# Editing a helical minibinder against MoaD

The starting design is an 89-residue minibinder that rests its second and third helices against MoaD, a molybdenum cofactor biosynthesis protein from Bacteroidota. All structures and binding outcomes described here come from computation, and none has been measured.

Target sequence: MDRLINFGYLSIQNCCEMITVKAFGIIAEKIKTSELMIDGIPTTDTLLGYLHQQYPELRHMKFSIAVNRKQTVGNTAIPHGAEVALLPPFSGG

Starting design: SLLKRRMNKVVERLAKKYGISKSHAERVKRVVHNEVDQAKFMAEMEGGDPKKLFKKYLRQDLRELKKEIPELPEEFIEELIEETVELMN

Folding the sequences together gives this model.
Amino acid sequence: MDRLINFGYLSIQNCCEMITVKAFGIIAEKIKTSELMIDGIPTTDTLLGYLHQQYPELRHMKFSIAVNRKQTVGNTAIPHGAEVALLPPFSGG
Amino acid sequence: SLLKRRMNKVVERLAKKYGISKSHAERVKRVVHNEVDQAKFMAEMEGGDPKKLFKKYLRQDLRELKKEIPELPEEFIEELIEETVELMN
């Protein structure tokens, strides 16, 4: 009799629960770094709030957010250990 | 990477040609590196030609940089774009 393994119980204990936020183009110049390691950011809305508080200049900039190489629309969950990209707008070019 | 090192040499040569300070040249190198990374990232994610994307992004960022560093000659910017775009393959 075969036993089923309950995959719902496989909780990955992340060695790195931080997310990596990569800034491209002019965003990187405005925040003076191309990469941030941040903990405690579960969604893109939370990330925007954090970024706007730490870097007020970003409040006046349009940019998009990609999570693990996928563009996001609206508030999107950010997995533990995810790569998050801040991308300048591409309209007009 | 080899591509970024080749682009550094272009920046250094043009900086000497136009009398650009070392600190400004280092800043220009960072901009070029960021746009190489952005162009490749966007081409992988949404498709498109990374060379055309790089040219577009670099021109946009160098215009912003010139506002902060007005003494960057227009000829320096145009030559930098042309030579680094040729390396982007």

Helix 2 supplies most of the interface. Binder F41 lies against target F24, R69, A85 and L87, while binder D37, Q38 and M42 extend the packing over target F24, L87, P88 and F90. Binder E44, M45 and E46 meet the target loop carrying R69 and Q71. On helix 3, Y57 rests on target F90, and D61 meets target G25 and I26. Salt bridges join binder R27 to target E29, binder E44 to target R69, and binder E68 to target K30.

Each step edits the incumbent, the best design so far, and is compared with it. Edits always refer to binder residues.

Step 1. E35Q removes the charge from a helix 2 glutamate that only grazes target G25 and I26. Predicted binding is essentially unchanged, and the starting design remains the incumbent. The glutamine brushes G25 alone, so neither side chain appears to contribute much in this setting.

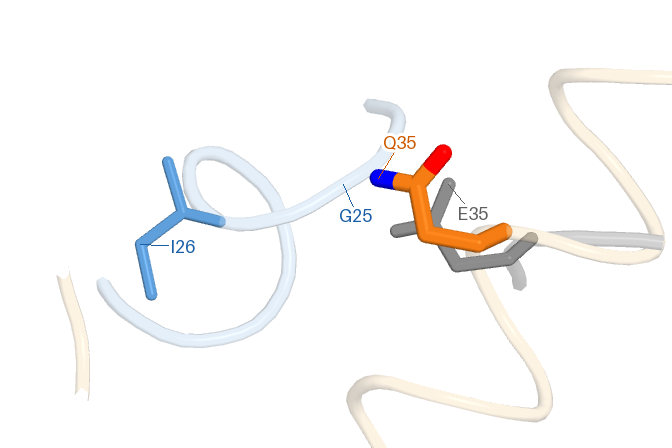
E35Q near target G25 and I26, with the old side chain in gray, the new one in orange and target residues in blue. Throughout, dashed lines are the polar contacts of just the one model drawn; some don't hold up in repeat predictions, and the text doesn't count them.

Step 2. Q38N shortens a helix 2 glutamine that lies against target F24 and P88 and hydrogen-bonds to the backbone of target G25. The variant ranks lower and is dropped. It cannot be placed reliably on the target. Asparagine may lack the reach for that hydrogen bond while still holding a polar amide against two nonpolar rings.

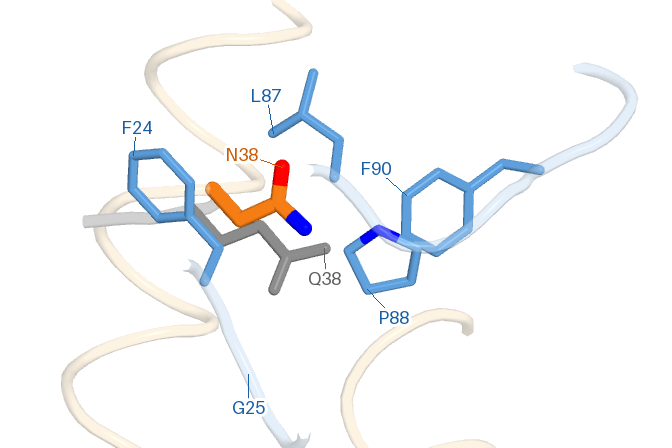
Q38N with target F24, G25, L87, P88 and F90.

Step 3. Q38L replaces the same glutamine, with its packing on target F24 and P88 and its bond to G25, by a hydrocarbon side chain. This design comes out ahead in the prediction and becomes the incumbent. Leucine keeps both packing partners and gives up the hydrogen bond. Covering the phenylalanine and proline with a nonpolar group is probably worth more than that bond, since an amide must shed water to sit there.

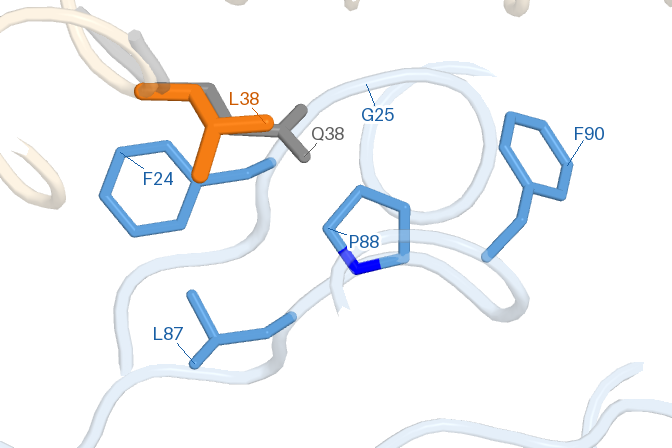
Q38L with target F24, G25, L87, P88 and F90.

Step 4. D37A+E64G removes two acids: D37 on helix 2, which leans on target F24, and E64 on helix 3, which has no lasting target contact. The pair ranks level with the incumbent and is not kept. A37 only skims F24, and G64 has no steady partner. Elsewhere, binder M45 gains packing on target L87, and binder R30 loses a salt bridge to target E29. These shifts may be minor, or they may cancel.

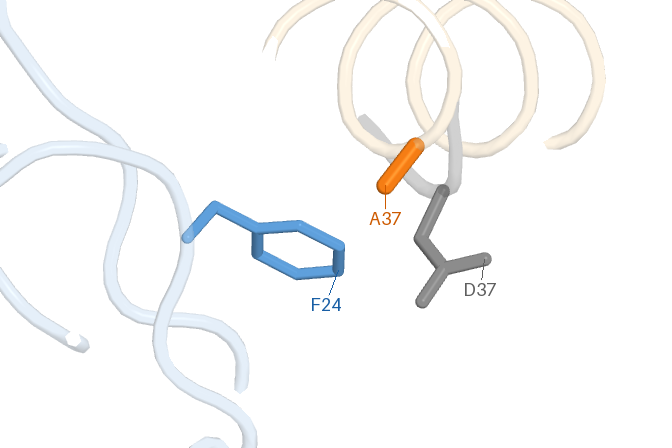
D37A beside target F24.

Step 5. E44D shortens the helix 2 acid that forms a salt bridge with target R69. The prediction hardly moves, so E44 stays. Aspartate makes the same bridge, probably because the long, flexible arginine can adjust to a shorter partner.

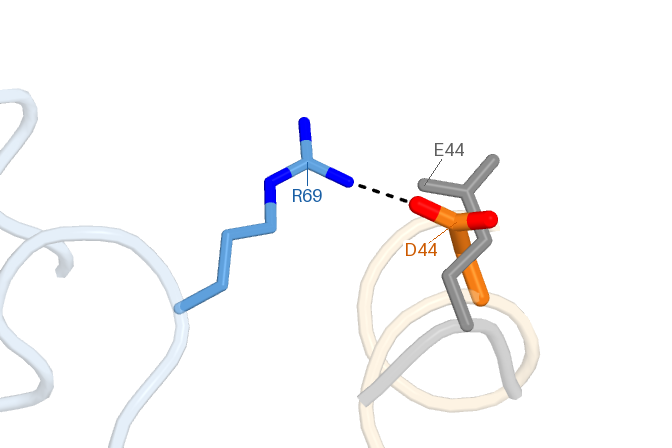
E44D beside target R69.

Step 6. L38V puts a smaller nonpolar residue in place of the leucine covering target F24 and P88. Predicted binding is sharply reduced, and leucine is retained. No dependable bound arrangement emerges for the variant. Valine is shorter and branches next to the backbone, so it may both fall short of the two rings and suit the helix less well. Nonpolar character alone seems insufficient here.

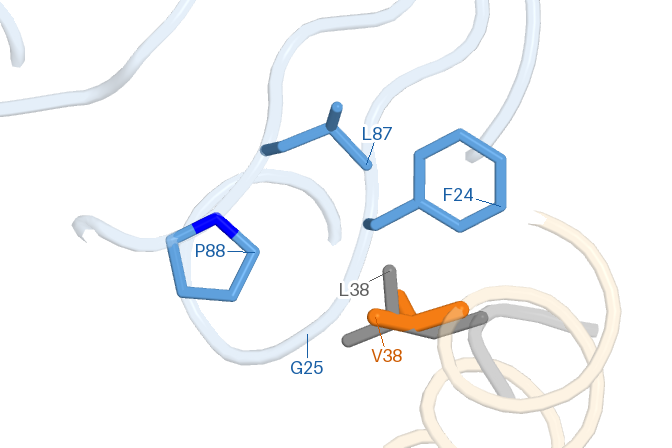
L38V with target F24, G25, L87 and P88.

Step 7. K56T changes a helix 3 lysine that has no consistent contact with the target. The variant ranks about the same and is set aside. Threonine finds no partner either, which fits the neutral result. Binder D61 picks up packing on target I26 without evident benefit.

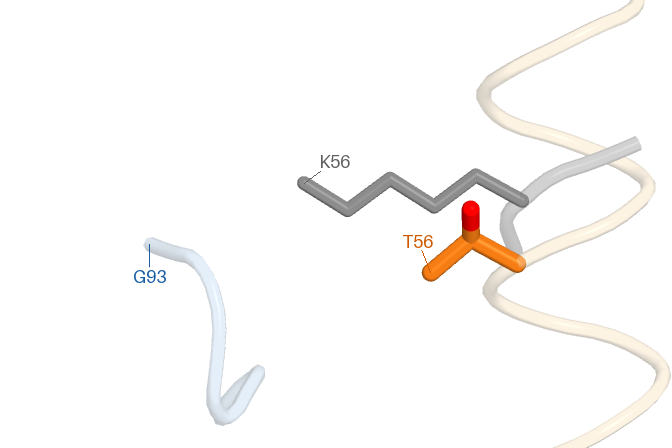
K56T with target G93.

Step 8. L38N+Y57W exchanges the leucine on target F24 and P88 for an amide and enlarges a helix 3 tyrosine that, in the incumbent, has no steady hold on the target. The design comes out far behind in the prediction and is discarded. Its placement is too uncertain to assign contacts. Asparagine at 38 is a plausible cause given step 2, but the tryptophan's share cannot be separated.

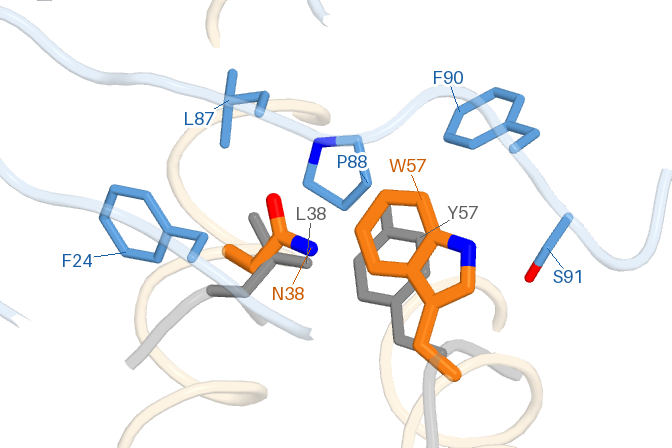
L38N+Y57W with target F24, L87, P88, F90 and S91.

Step 9. F41Q removes the helix 2 aromatic ring that spans target F24, R69, A85 and L87. Predicted binding is reduced, so F41 stays. Of those partners, glutamine keeps only F24, and a new contact between binder V31 and target E29 does not make up the difference. The broad ring likely covers this mostly nonpolar strand surface in a way that a narrow, polar side chain cannot.

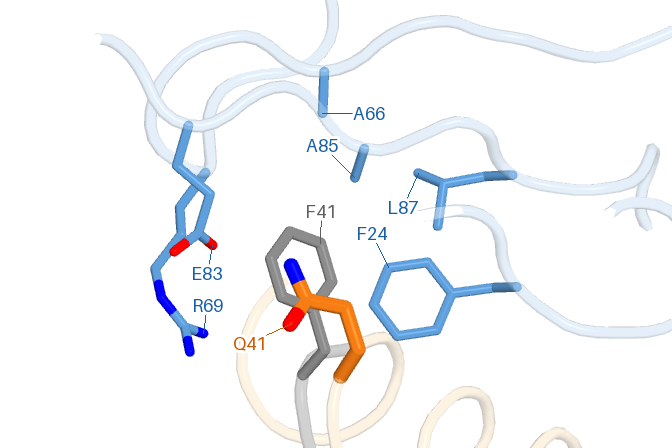
F41Q with target F24, A66, R69, E83, A85 and L87.

Step 10. Q60K puts a positive charge on helix 3, where glutamine rests against target F90. The variant comes out neither ahead nor behind, and the incumbent stands. Lysine loses the F90 contact and just reaches target P89, suggesting that this bit of packing on the target's tail is dispensable.

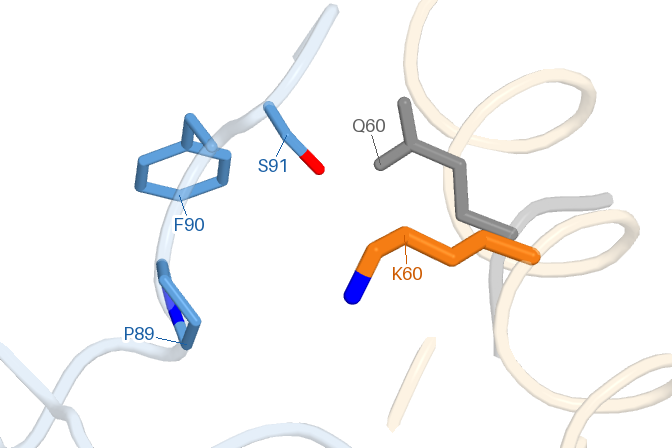
Q60K with target P89, F90 and S91.

Step 11. R30E+F41Q reverses the charge of a helix 2 arginine that both packs and pairs with target E29, and again removes the ring lying on target F24, R69, A85 and L87. The design ranks far lower and is dropped. The model yields no trustworthy placement. Because the loss exceeds that of F41Q alone, R30E probably adds to it, perhaps through repulsion between the new glutamate and E29.

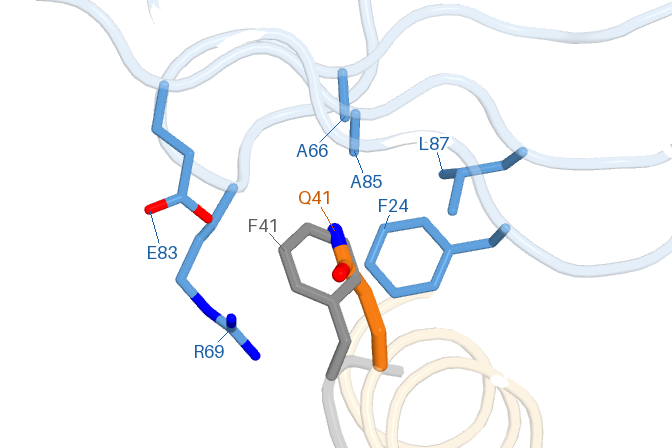
F41Q, one of the two edits in this step, with target F24, A66, R69, E83, A85 and L87.

Step 12. R27A trims a helix 2 arginine that pairs with target E29 in the starting design but has no persistent contact in the incumbent. Predicted binding is about the same, and the edit is not carried forward. Alanine makes no steady contact either, so there is apparently little to lose here.

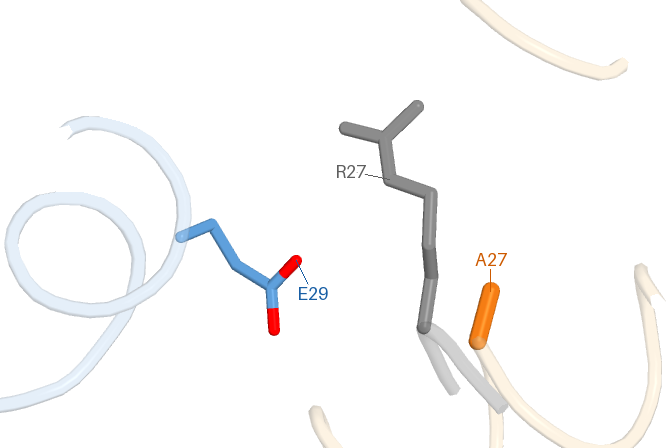
R27A near target E29.

Step 13. K56M+D61V makes two charged helix 3 residues nonpolar. K56 has no regular target partner, and D61 only lightly touches target G25 and I26. The pair ranks higher and becomes the incumbent, carrying Q38L with it. Neither new side chain holds a steady target contact in this comparison, so the contacts do not explain the gain. Removing an acid near the target backbone might lower the cost of displacing water, but neither edit is tested alone.

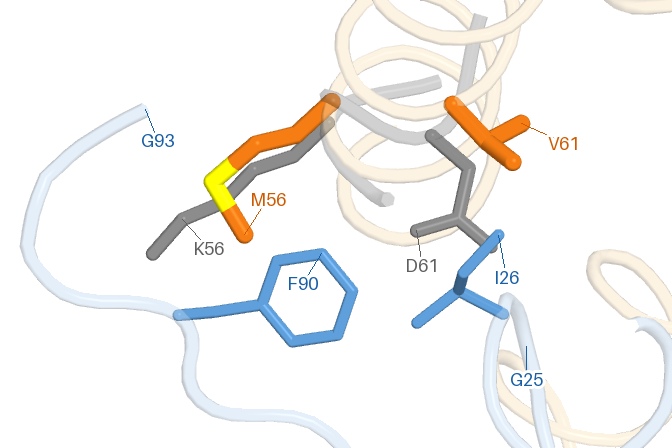
K56M+D61V with target G25, I26, F90 and G93.

Step 14. E44Q neutralizes the glutamate paired with target R69. The ranking is effectively unchanged, and E44 is kept. A hydrogen bond to R69 takes the place of the salt bridge. Together with step 5, this suggests that a polar partner is enough for the arginine, with or without a charge.

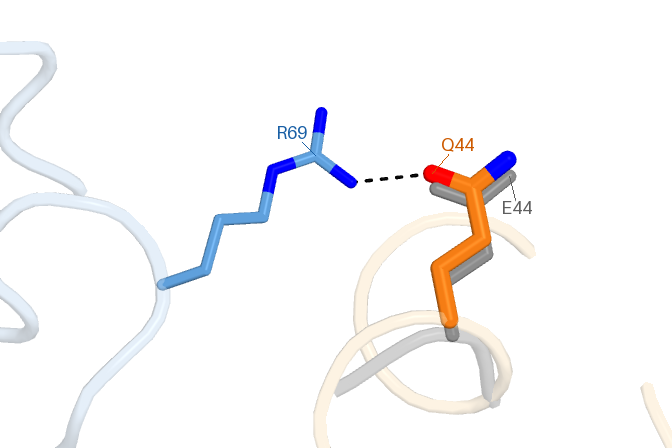
E44Q beside target R69.

Step 15. E35Q is made on the present incumbent, where the glutamate still only grazes target G25 and I26. Predicted binding is greatly improved, and this design takes over as the incumbent. Q35 itself merely brushes G25, but other contacts shift. Binder N34 gains a hydrogen bond to the backbone of target A23 and packing on target F24, binder Y57 settles on target P88, and binder R30 loses its bridge to target E29. The same edit is neutral in step 1, so its value appears to depend on one or more of the edits adopted since. Possibly, with the acids at both 35 and 61 gone, the helices can seat more closely around target G25.

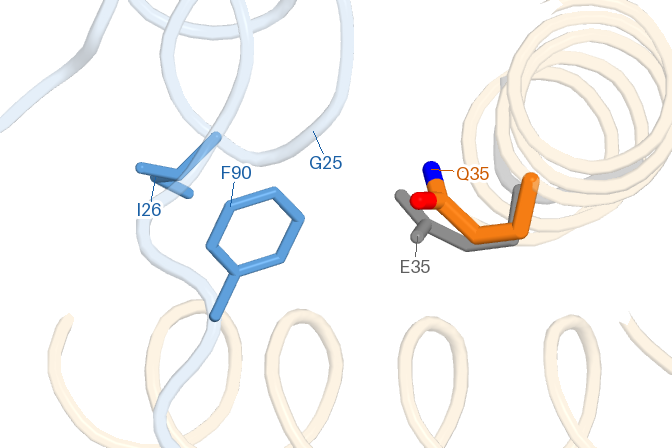
E35Q with target G25, I26 and F90.

Step 16. M7L+D49S alters a helix 1 methionine and a loop aspartate, neither in steady contact with the target. The variant falls far behind in the prediction and is not adopted. The new residues also lack target partners. Binder Q35 gains a hydrogen bond to the target G25 backbone and binder F41 gains packing on target E83, while binder E46 loses its hydrogen bond to target Q71. These changes do not readily explain so large a drop. The binder's own packing or loop shape may be disturbed, by either edit or both.

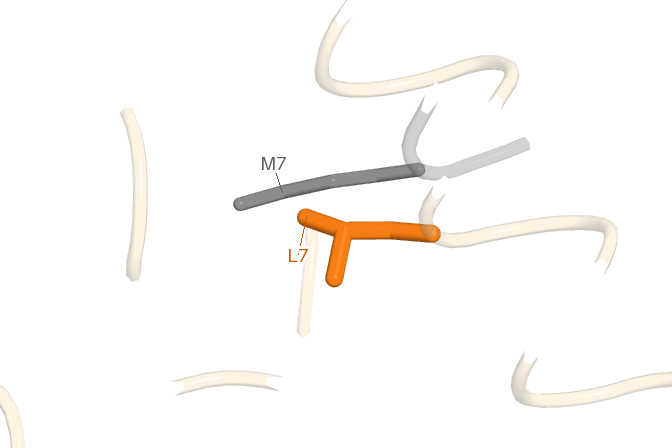
M7L, with no target residue close enough to be drawn.

Step 17. H24N+E64D replaces a helix 2 histidine that has no stable target contact and shortens a helix 3 glutamate that now lies against target I26. The result is roughly a tie, and the incumbent stays. D64 still meets I26 and N24 has no partner, so the direct contacts are much as before. Binder R30 regains its salt bridge to target E29 with no apparent gain.

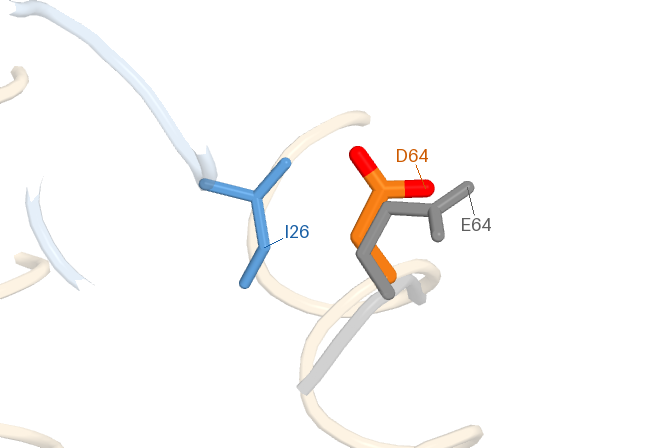
E64D beside target I26.

The best design overall is the one from step 15, E35Q+Q38L+K56M+D61V. It ranks far higher than the starting design, and its interface is predicted with confidence.

Final design: SLLKRRMNKVVERLAKKYGISKSHAERVKRVVHNQVDLAKFMAEMEGGDPKKLFKMYLRQVLRELKKEIPELPEEFIEELIEETVELMN

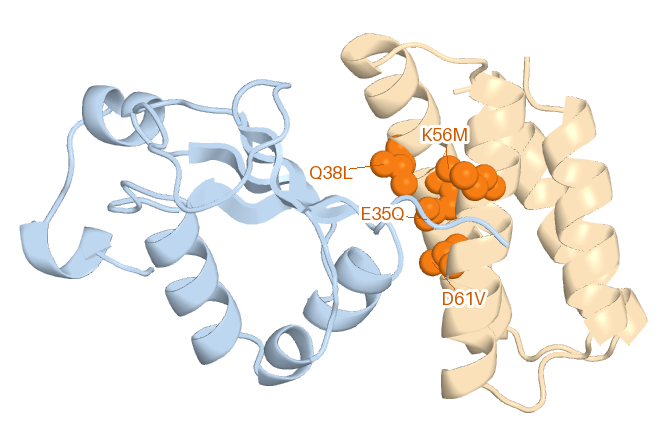
The whole final complex, with the target in pale blue, the binder in pale orange and the side chains that differ from the start as orange spheres.

In the final model, binder L38, F41 and M42 cover the patch formed by target F24, A85, L87 and P88. Binder N34 hydrogen-bonds to the backbone of target A23 and G25, and binder E44, M45 and E46 hold target R69 and Q71. From helix 3, Y57 rests on target P88, Q60 bonds to the backbone of target P89 and S91, and E64 meets target I26. Binder V61 now lies against target G25 and I26 as well. Binder R27 and E68 pair with target E29 and K30, respectively.

The predictions favor, above all, well-fitted nonpolar side chains over target F24 and its neighbors: leucine at binder position 38 and phenylalanine at 41. They also favor neutral glutamine at 35 once L38, M56 and V61 are present, with the last two supported only as a pair. The surrounding positions are more forgiving, since glutamate, aspartate and glutamine all serve at 44, and single edits at 27 and 60 make little difference. The predictions disfavor valine or asparagine at 38, glutamine at 41, and probably an acid at 30 facing target E29. They also favor leaving M7 and D49 in place, although neither holds the target directly.